A histidine lying in a strand, just before a threonine along the same face, is the most distinctive residue of this site on RNA 2',3'-cyclic phosphodiesterase. The binder was a helical minibinder of 87 residues. All structures and binding effects here are model predictions, and none should be taken as an experimental finding.

Target sequence: MRCFVAVDLAPELRKKVEALQKELAGLNTKLVEPENLHFTLKFLGEVDEDIVNKIRYILKDVAGSHMQFFTEIAGVGVFPNDKFIRVVWLGEGQKDISDNKPSLINLQSIVNEALSGLFNKEKSSSHLTLARVRSQTYREEIIKFLNRHKSINAGTMKVNCIKLKKSVVTSKGPVYEDVDVFELGHDNRRKAC

Starting binder: MREELIELMLEMMGEAESDNLDEGFQELLKKFAEAYNEKYGGELPPIEFDPNAKTEKQLKKQFDAFMLAVGEDEEFEHKVFRRLEEQ

Co-folded model of the target and the binder:
């Protein structure tokens, strides 16, 4: 099965993010469905059930050892660059790994290290895909969107769990399913992820 | 330092927008499929080049299939587009 590790967008931020996505509509884009908005911590690729069981064990340990935290969702960008735009994304305020403050980019680094016995390490990059771009016809309009929102702050998100997800390819594109949910540590045991 | 995949993708998009869907475009599709599969083979699903697609309509359909495959694939976005940013 094709798996990845992720943190879903908190429901309280959905309306703000959907308003951003509306500005990208009609620019030869495919908007990410609201229920699919997430930050990927690590792509795992195709893995068998024995490897999935090892991943579960490692992620349970990572989550149990990491306190729940708040992080700022801020900034917009594109991949790979503004001369050739395939992806428009929303970021995290913290852009670099830091010992002083928990963040999605720090958590991504921790997950990457914990899984390094099974998967190659990757550079950390905290982004949430807003839309995928199908042509360069509206590249200048997308650049205007980036300029309008270069100082955007979409709000603060509580991170209380990490998820192991699988991606299933269908004729209508990929479908994501939660394989497991791992709650981060703290007295928030009374709340569901 | 720029990756061959990025150059090929930009060139194919330009040729398609100009309706230059000829034997030269077929060669670009072939080169892209080979470079993509060589670089990311074993990590990502392969994309397939169809050597029998030679008409303008067939070439456009194949290009659209490539764009859809790589544009819809979040793993490609992490394995290709993000790595190109890192250069």
């Amino acid at each position: 099965m094709r798996c990845f590790v992720a943190v879903d967008l908190a429901p309280e931020l959905r309306k703000k993010v959907e308003a951003l996505q509306k500005e990208l509509a009609g620019l030869n884009t495919k908007l990410v469905e609201p229920e699919n908005l997430h930050f990927t911590l690590k792509f795992l690729g195709e893995v068998d059930e024995d490897i999935v069981n090892k991943i579960r064990y490692i992620l349970k340990d990572v989550a149990g050892s990491h306190m729940q935290f708040f992080t700022e969702i801020a900034g917009v960008g594109v991949f790979p660059n503004d001369k050739f735009i395939r992806v428009v994304w929303l970021g995290e305020g913290q852009k670099d790994i830091s010992d002083n403050k928990p963040s999605l980019i720090n958590l991504q680094s921790i997950v990457n290290e914990a899984l390094s016995g099974l998967f190659n390490k990757e550079k950390s990059s905290s982004h949430l895909t807003l839309a995928r771009v199908r042509s360069q016809t509206y590249r200048e309009e997308i650049i205007k969107f980036l300029n309008r929102h270069k100082s955007i702050n979409a709000g603060t998100m509580k991170v209380n769990c990490i998820k192991l997800k699988k991606s299933v390819v269908t004729s209508k594109g990929p479908v994501y399913e939660d394989v497991d949910v791992f709650e981060l540590g703290h007295d928030n045991r009374r709340k569901a992820c | 330092m720029r990756e061959e995949l990025i150059e090929l993708m930009l060139e194919m998009m330009g040729e398609a927008e100009s309706d230059n869907l000829d034997e030269g475009f077929q060669e670009l599709l072939k080169k892209f499929a080979e470079a993509y599969n060589e670089k990311y083979g074993g990590e990502l699903p392969p994309i397939e080049f169809d050597p029998n697609a030679k008409t303008e309509k067939q070439l456009k359909k194949q290009f659209d299939a490539f764009m859809l495959a790589v544009g819809e694939d979040e793993e490609f976005e992490h394995k290709v587009f993000r790595r190109l940013e890192e250069q």

The starting design could not be placed reliably on the target. Each candidate was made from the parent, the best design up to that point, and compared with it. Edits always refer to binder residues.

## Candidate 1: F81N

F81, in helix 4, had no assignable contacts in the unplaced parent. F81N made predicted binding no different. The asparagine lay against target F79, but that brought no advantage, and the starting design remained the parent.

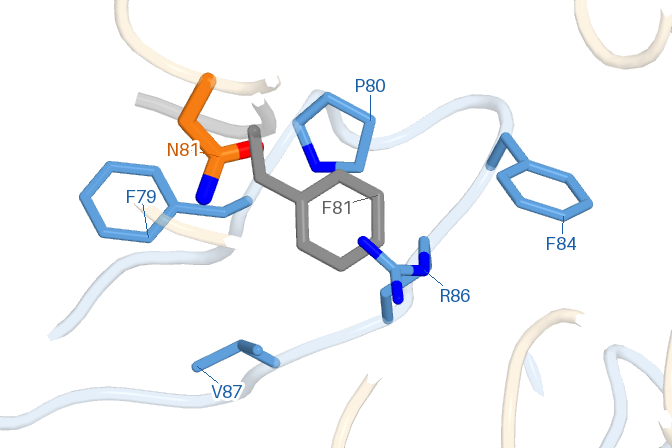
F81N near target F79, P80, F84, R86 and V87, with the old side chain gray, the new one orange and target residues blue. These views use one predicted model apiece and draw its polar contacts as dashes; the text goes by what most predictions agree on, which may be fewer bonds.

## Candidate 2: E17D+F81D

E17D shortened an acid in helix 1, and F81D replaced the helix 4 ring with an acid; neither old residue had a known partner. The pair was binding-neutral in the prediction. The binder's position stayed uncertain, so extra negative charge here did not seem to settle it.

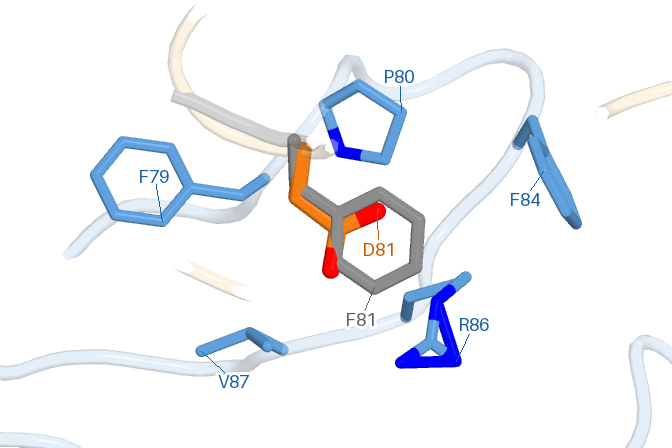
F81D with target F79, P80, F84, R86 and V87.

## Candidate 3: E86Y

E86 sat at the end of helix 4, also without defined contacts. With E86Y, the binder appeared in the model to bind just as tightly. The tyrosine only grazed target K123, probably too marginal a contact to matter.

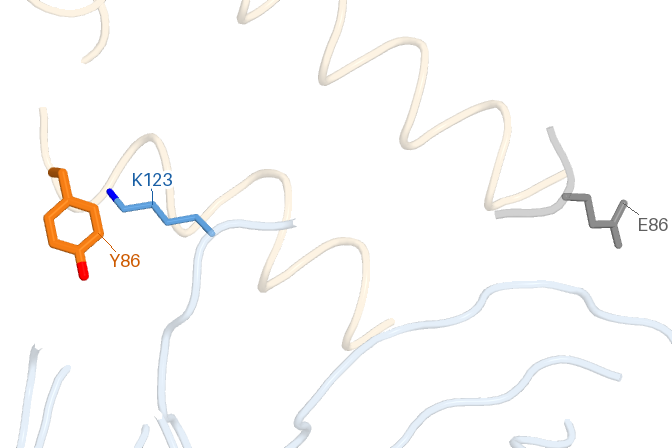
E86Y near target K123, with the old binder overlaid on the new pose.

## Candidate 4: L10V+E75A

These edits trimmed L10 in helix 1 and removed the acid of E75 in helix 4, both still unplaced. Set against the parent, the variant was predicted to bind more weakly. No reliable pose emerged to explain it. Poorer helix packing and the lost charge were both possible causes.

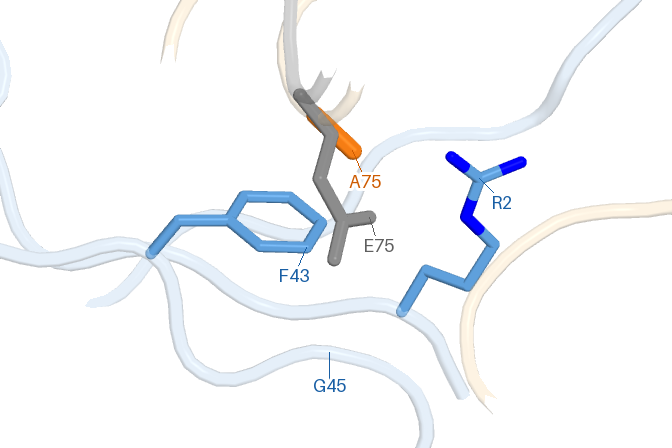
E75A with target R2, F43 and G45.

## Candidate 5: E17H+E75K

Here E17 became histidine and E75 became lysine, again with no known contacts to lose. The combination tended to worsen modelled binding. The pose remained undefined, although trading acids for neutral or basic side chains might suit a site with several arginines poorly.

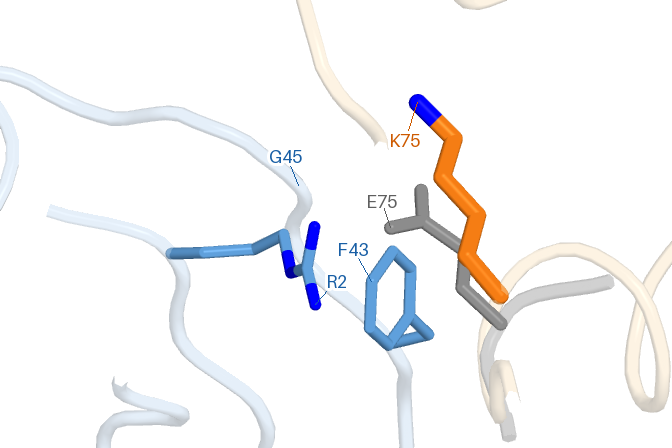
E75K with target R2, F43 and G45.

## Candidate 6: M13R+E86Y

M13R put a charge in place of an unplaced helix 1 methionine, alongside the tyrosine at 86. Binding dropped, per the model, and the binder still had no settled position. Since E86Y alone had been neutral, suspicion fell on M13R, though there were no contacts to say why.

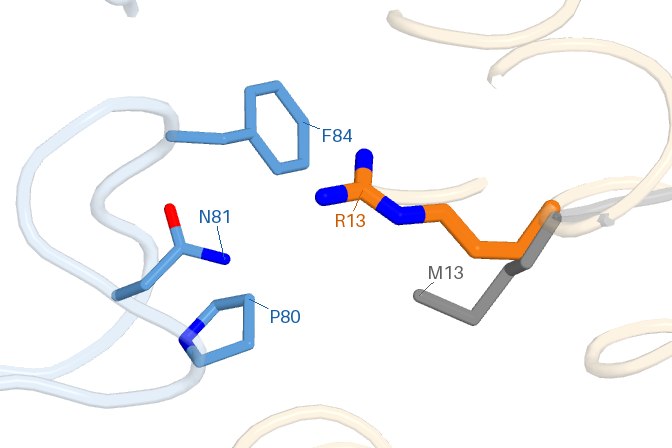
M13R near target P80, N81 and F84, with the old binder overlaid on the new pose.

## Candidate 7: R2E

This edit reversed the charge of binder R2, at the start of helix 1, which had no defined partner. R2E made predicted binding much stronger, and the candidate became the parent. The binder now had an interpretable pose, yet E2 held no steady contact with the target, so the contacts did not explain the gain. Less repulsion from the site's basic residues was a plausible reason.

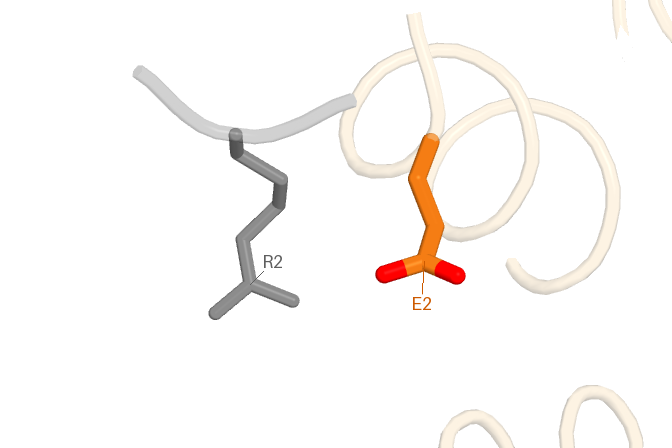
R2E, with the old binder overlaid on the new pose and no target residue near enough to draw.

## Candidate 8: Y40R+E72M

Y40, in helix 2, had brushed target R2. E72, in helix 3, had formed a salt bridge with target K30 and rested against V169 and P174. Y40R+E72M was computed to be binding-neutral and was not kept.

R40 found no lasting partner, while M72 lay against target G173 and P174. Binder E43 lost its bridge to target R2, but binder E74 and H78 gained hydrogen bonds to target Y176 and E122, respectively. The gains and losses may have cancelled.

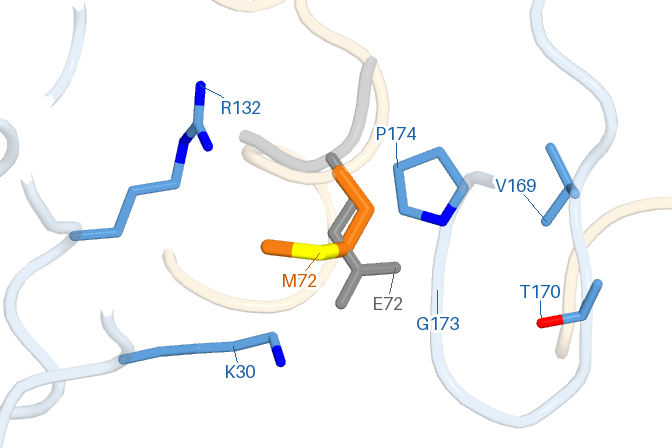
E72M with target K30, R132, V169, G173 and P174.

## Candidate 9: E17A+E43L

E17 had grazed target K83. E43, in a loop, had bridged to target R2 while pressing against the like-charged target E46. With E17A+E43L, the binder was predicted to bind just as tightly, and the parent stood. A17 made no steady contact and L43 only skimmed E46. Removing an attraction and a repulsion together probably left little net change.

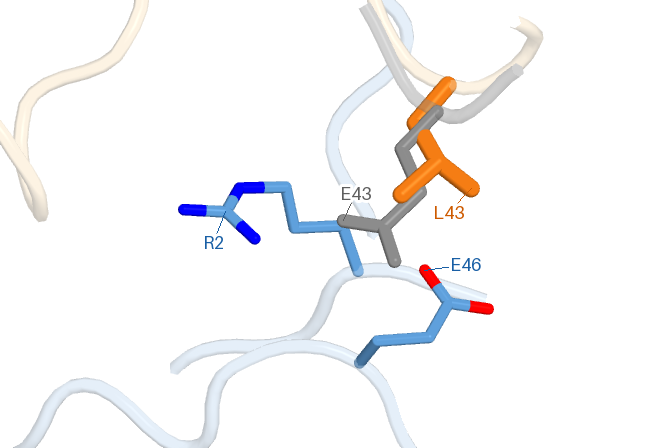
E43L with target R2 and E46.

## Candidate 10: E43K+G71Q

E43K reversed the acid between target R2 and E46. G71Q added a side chain in helix 3, where the glycine had made a backbone hydrogen bond to target R132. Compared with the parent, this variant bound more tightly in the model, and both edits were carried forward.

Q71 kept the bond to R132 and hydrogen-bonded to both the backbone and side chain of target R86, a good use of an amide. K43 only brushed target V169. The bonds from binder E74 to target Y176 and binder H78 to target E122 appeared again, while some packing against target V169 and K30 was lost. The glutamine looked the likelier contributor, but it was never tested alone.

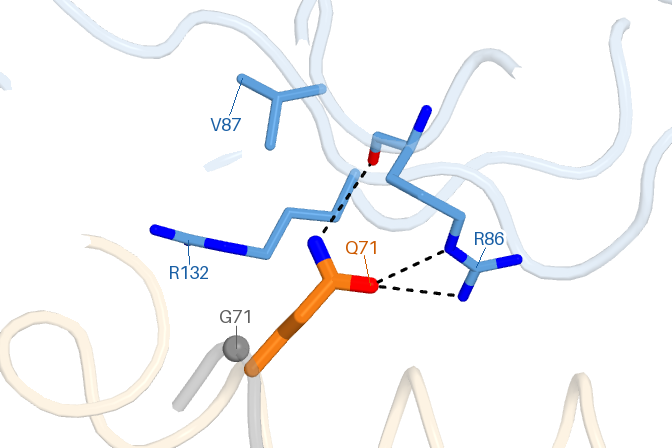
G71Q with target R86, V87 and R132.

## Candidate 11: E77M

E77, in helix 4, had formed a salt bridge with target R132. E77M tended to worsen predicted binding and was dropped. The methionine found no steady partner, and binder Q71 exchanged its bond to the backbone of target R86 for one to that of V133. The likely cost was leaving the arginine without this counter-charge.

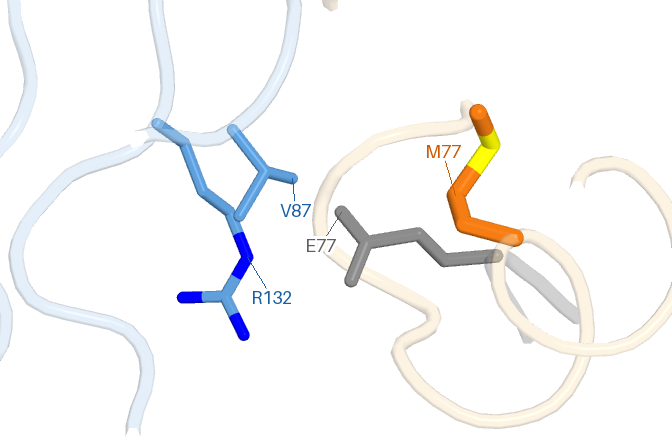
E77M with target V87 and R132.

## Candidate 12: E48K+L68D

E48, in a loop, had made no regular contact with the target; L68, in helix 3, had leaned on target R134. With E48K+L68D, binding rose, per the model, and this became the parent.

D68 stayed against R134 and added a salt bridge to target R86, although binder F81 lost contact with target V87. K48 remained unengaged. An acid between arginines made the more natural explanation, but the edits were not separated.

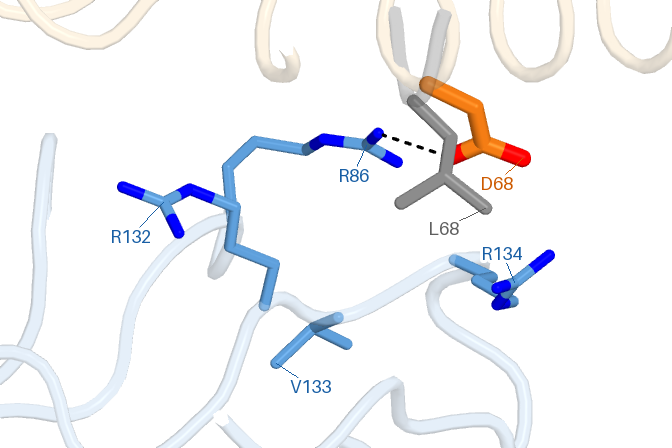
L68D with target R86, R132, V133 and R134.

## Candidate 13: E2R+D68L

Both edits restored starting residues. In this parent, binder E2 had a salt bridge with target R2, and D68 engaged target R86 and R134. E2R+D68L made predicted binding far weaker, and the pose could no longer be defined. Both bridging acids were gone, and an arginine now sat where E2 had faced target R2. Earlier parents had docked with L68, which suggested that the reversal at position 2 mattered considerably.

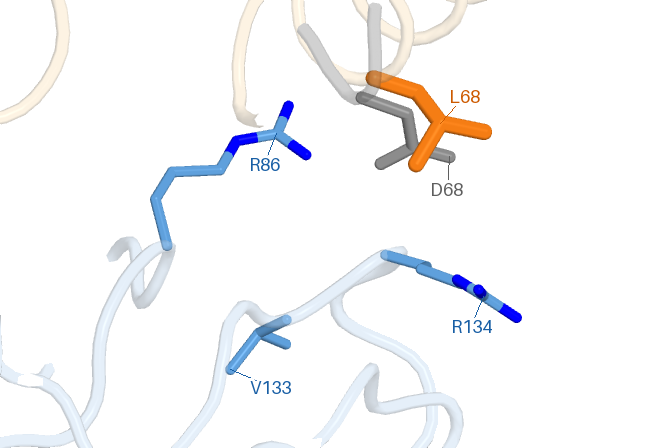
D68L with target R86, V133 and R134.

## Candidate 14: M13L+F76Q

M13 had packed against target F84, while F76, in helix 4, had only grazed target R2. M13L+F76Q was a large loss for predicted binding.

L13 no longer held F84, and Q76 still just skimmed R2. Binder Q71 lost its bond to target R132, and binder H78 its bond to target E122. Methionine's reach may have been needed, or F76 may have supported the binder's own fold; the paired edits left this open.

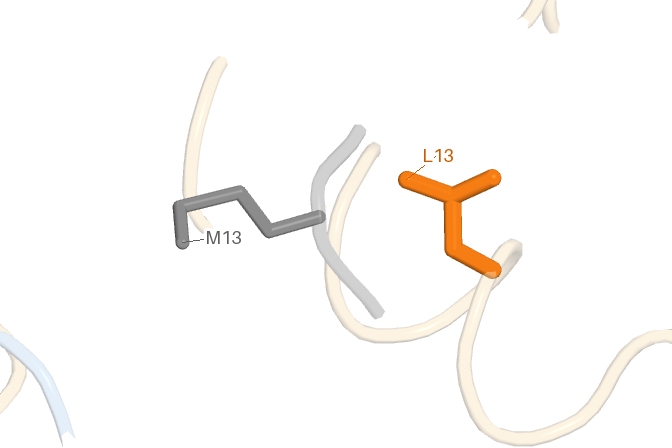
M13L, with the old binder overlaid on the new pose and no target residue in drawing range.

## Candidate 15: D68K+E74M

D68 had engaged target R86 and R134. E74, in helix 4, had hydrogen-bonded to target H38, T40 and Y176 and lain against F43. With D68K+E74M, the binder appeared in the model to bind much less tightly, and no dependable pose remained. A lysine would be expected to repel the arginines, and methionine could hardly replace a carboxylate's hydrogen bonds. Either might have been enough.

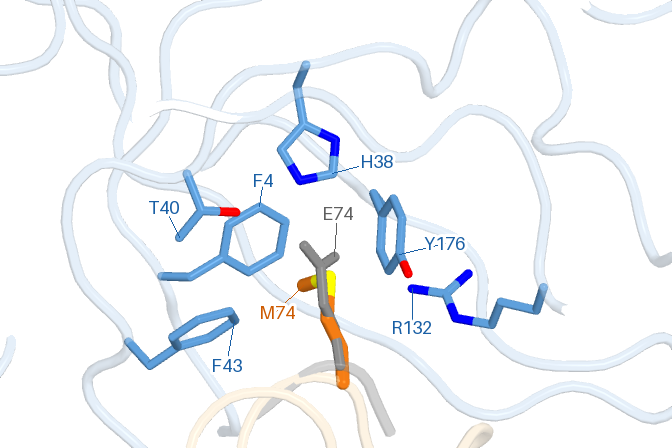
E74M with target H38, T40, F43, R132 and Y176.

## Candidate 16: L84F

Binder L84, late in helix 4, had rested on target P80. The L84F variant and the parent were predicted to bind about equally, so leucine stayed. The ring kept the P80 contact. Binder E77 and F81 picked up target V87 and binder D64 reached target S135, but binder H78 lost its bond to target E122. The position seemed to accept either hydrophobic side chain.

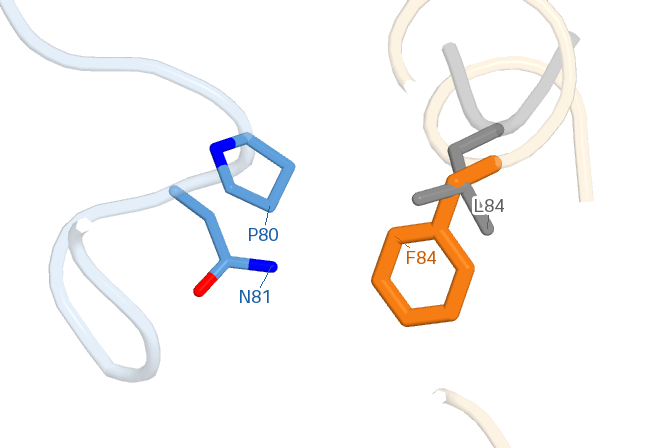
L84F with target P80 and N81.

## Candidate 17: M67Q

M67, in helix 3, had lain along target R86. M67Q sharply worsened modelled binding. The glutamine still touched R86, but binder Q71 lost its packing and side-chain hydrogen bond there, and binder F63 came away from target F84. New contacts with target R132, G173 and V87 did not compensate. Methionine probably gave the arginine's aliphatic stem a nonpolar surface that helped hold the neighbouring contacts in place.

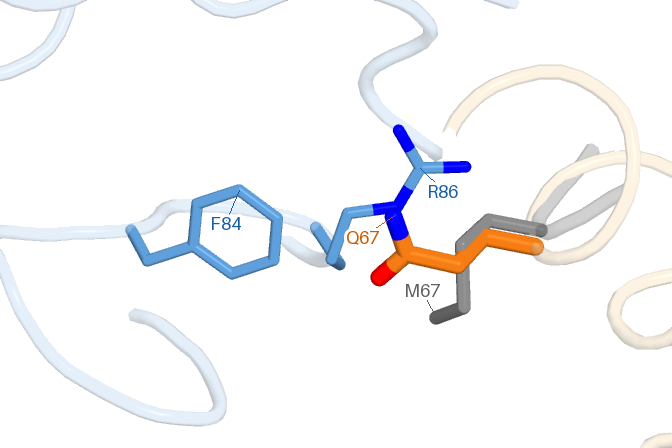
M67Q with target F84 and R86.

## Candidate 18: K60T+E75L

K60, in helix 3, had no steady partner. E75 had bridged to target R2, packed against R2 and F43, and hydrogen-bonded to the backbone of G45. With K60T+E75L, binding fell, per the model, and the parent was retained.

T60 was unengaged, and L75 kept only the F43 contact. A new bridge from binder R82 to target E122 did not make up the difference. Alanine, lysine and leucine at 75 had all accompanied predicted losses, which suggested a need for the acid, though each came with a second edit.

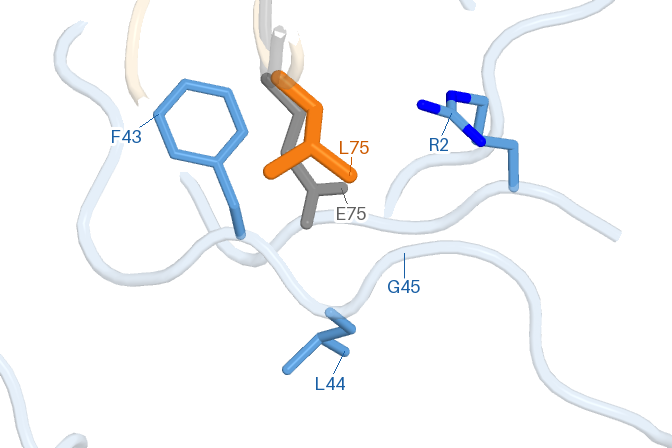
E75L with target R2, F43, L44 and G45.

## The resulting design

The best design was candidate 12, carrying R2E+E43K+E48K+L68D+G71Q. Its predicted binding was far better than that of the start, and its interface was modelled with confidence.

Final binder: MEEELIELMLEMMGEAESDNLDEGFQELLKKFAEAYNEKYGGKLPPIKFDPNAKTEKQLKKQFDAFMDAVQEDEEFEHKVFRRLEEQ

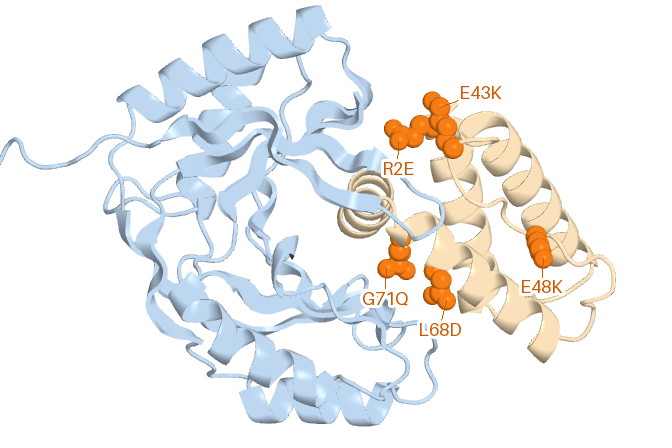
The whole final complex, with the target pale blue, the binder pale orange and side chains that differ from the start as orange spheres.

The predictions favored acids facing the target's basic residues, mostly from helices 3 and 4. Binder E2, D73 and E75 paired with target R2, D68 with R86, E77 with R132 and E72 with K30. Single edits supported the acids at 2 and 77 most directly, while E72 appeared replaceable. Binder E74 supplied a carboxylate to target H38, T40 and Y176, and Q71 offered hydrogen bonds to target R86 and R132.

The favored design also kept nonpolar contacts: binder M67 along target R86, M13 and F63 against target F84, and F81 and a hydrophobic residue at 84 against target P80. The changes to avoid, on these predictions, were arginine at 2, a polar amide at 67 and loss of the acid at 77. With less certainty, because the edits came in pairs, the same applied to removing the acids at 68, 74 and 75 or replacing M13 or F76.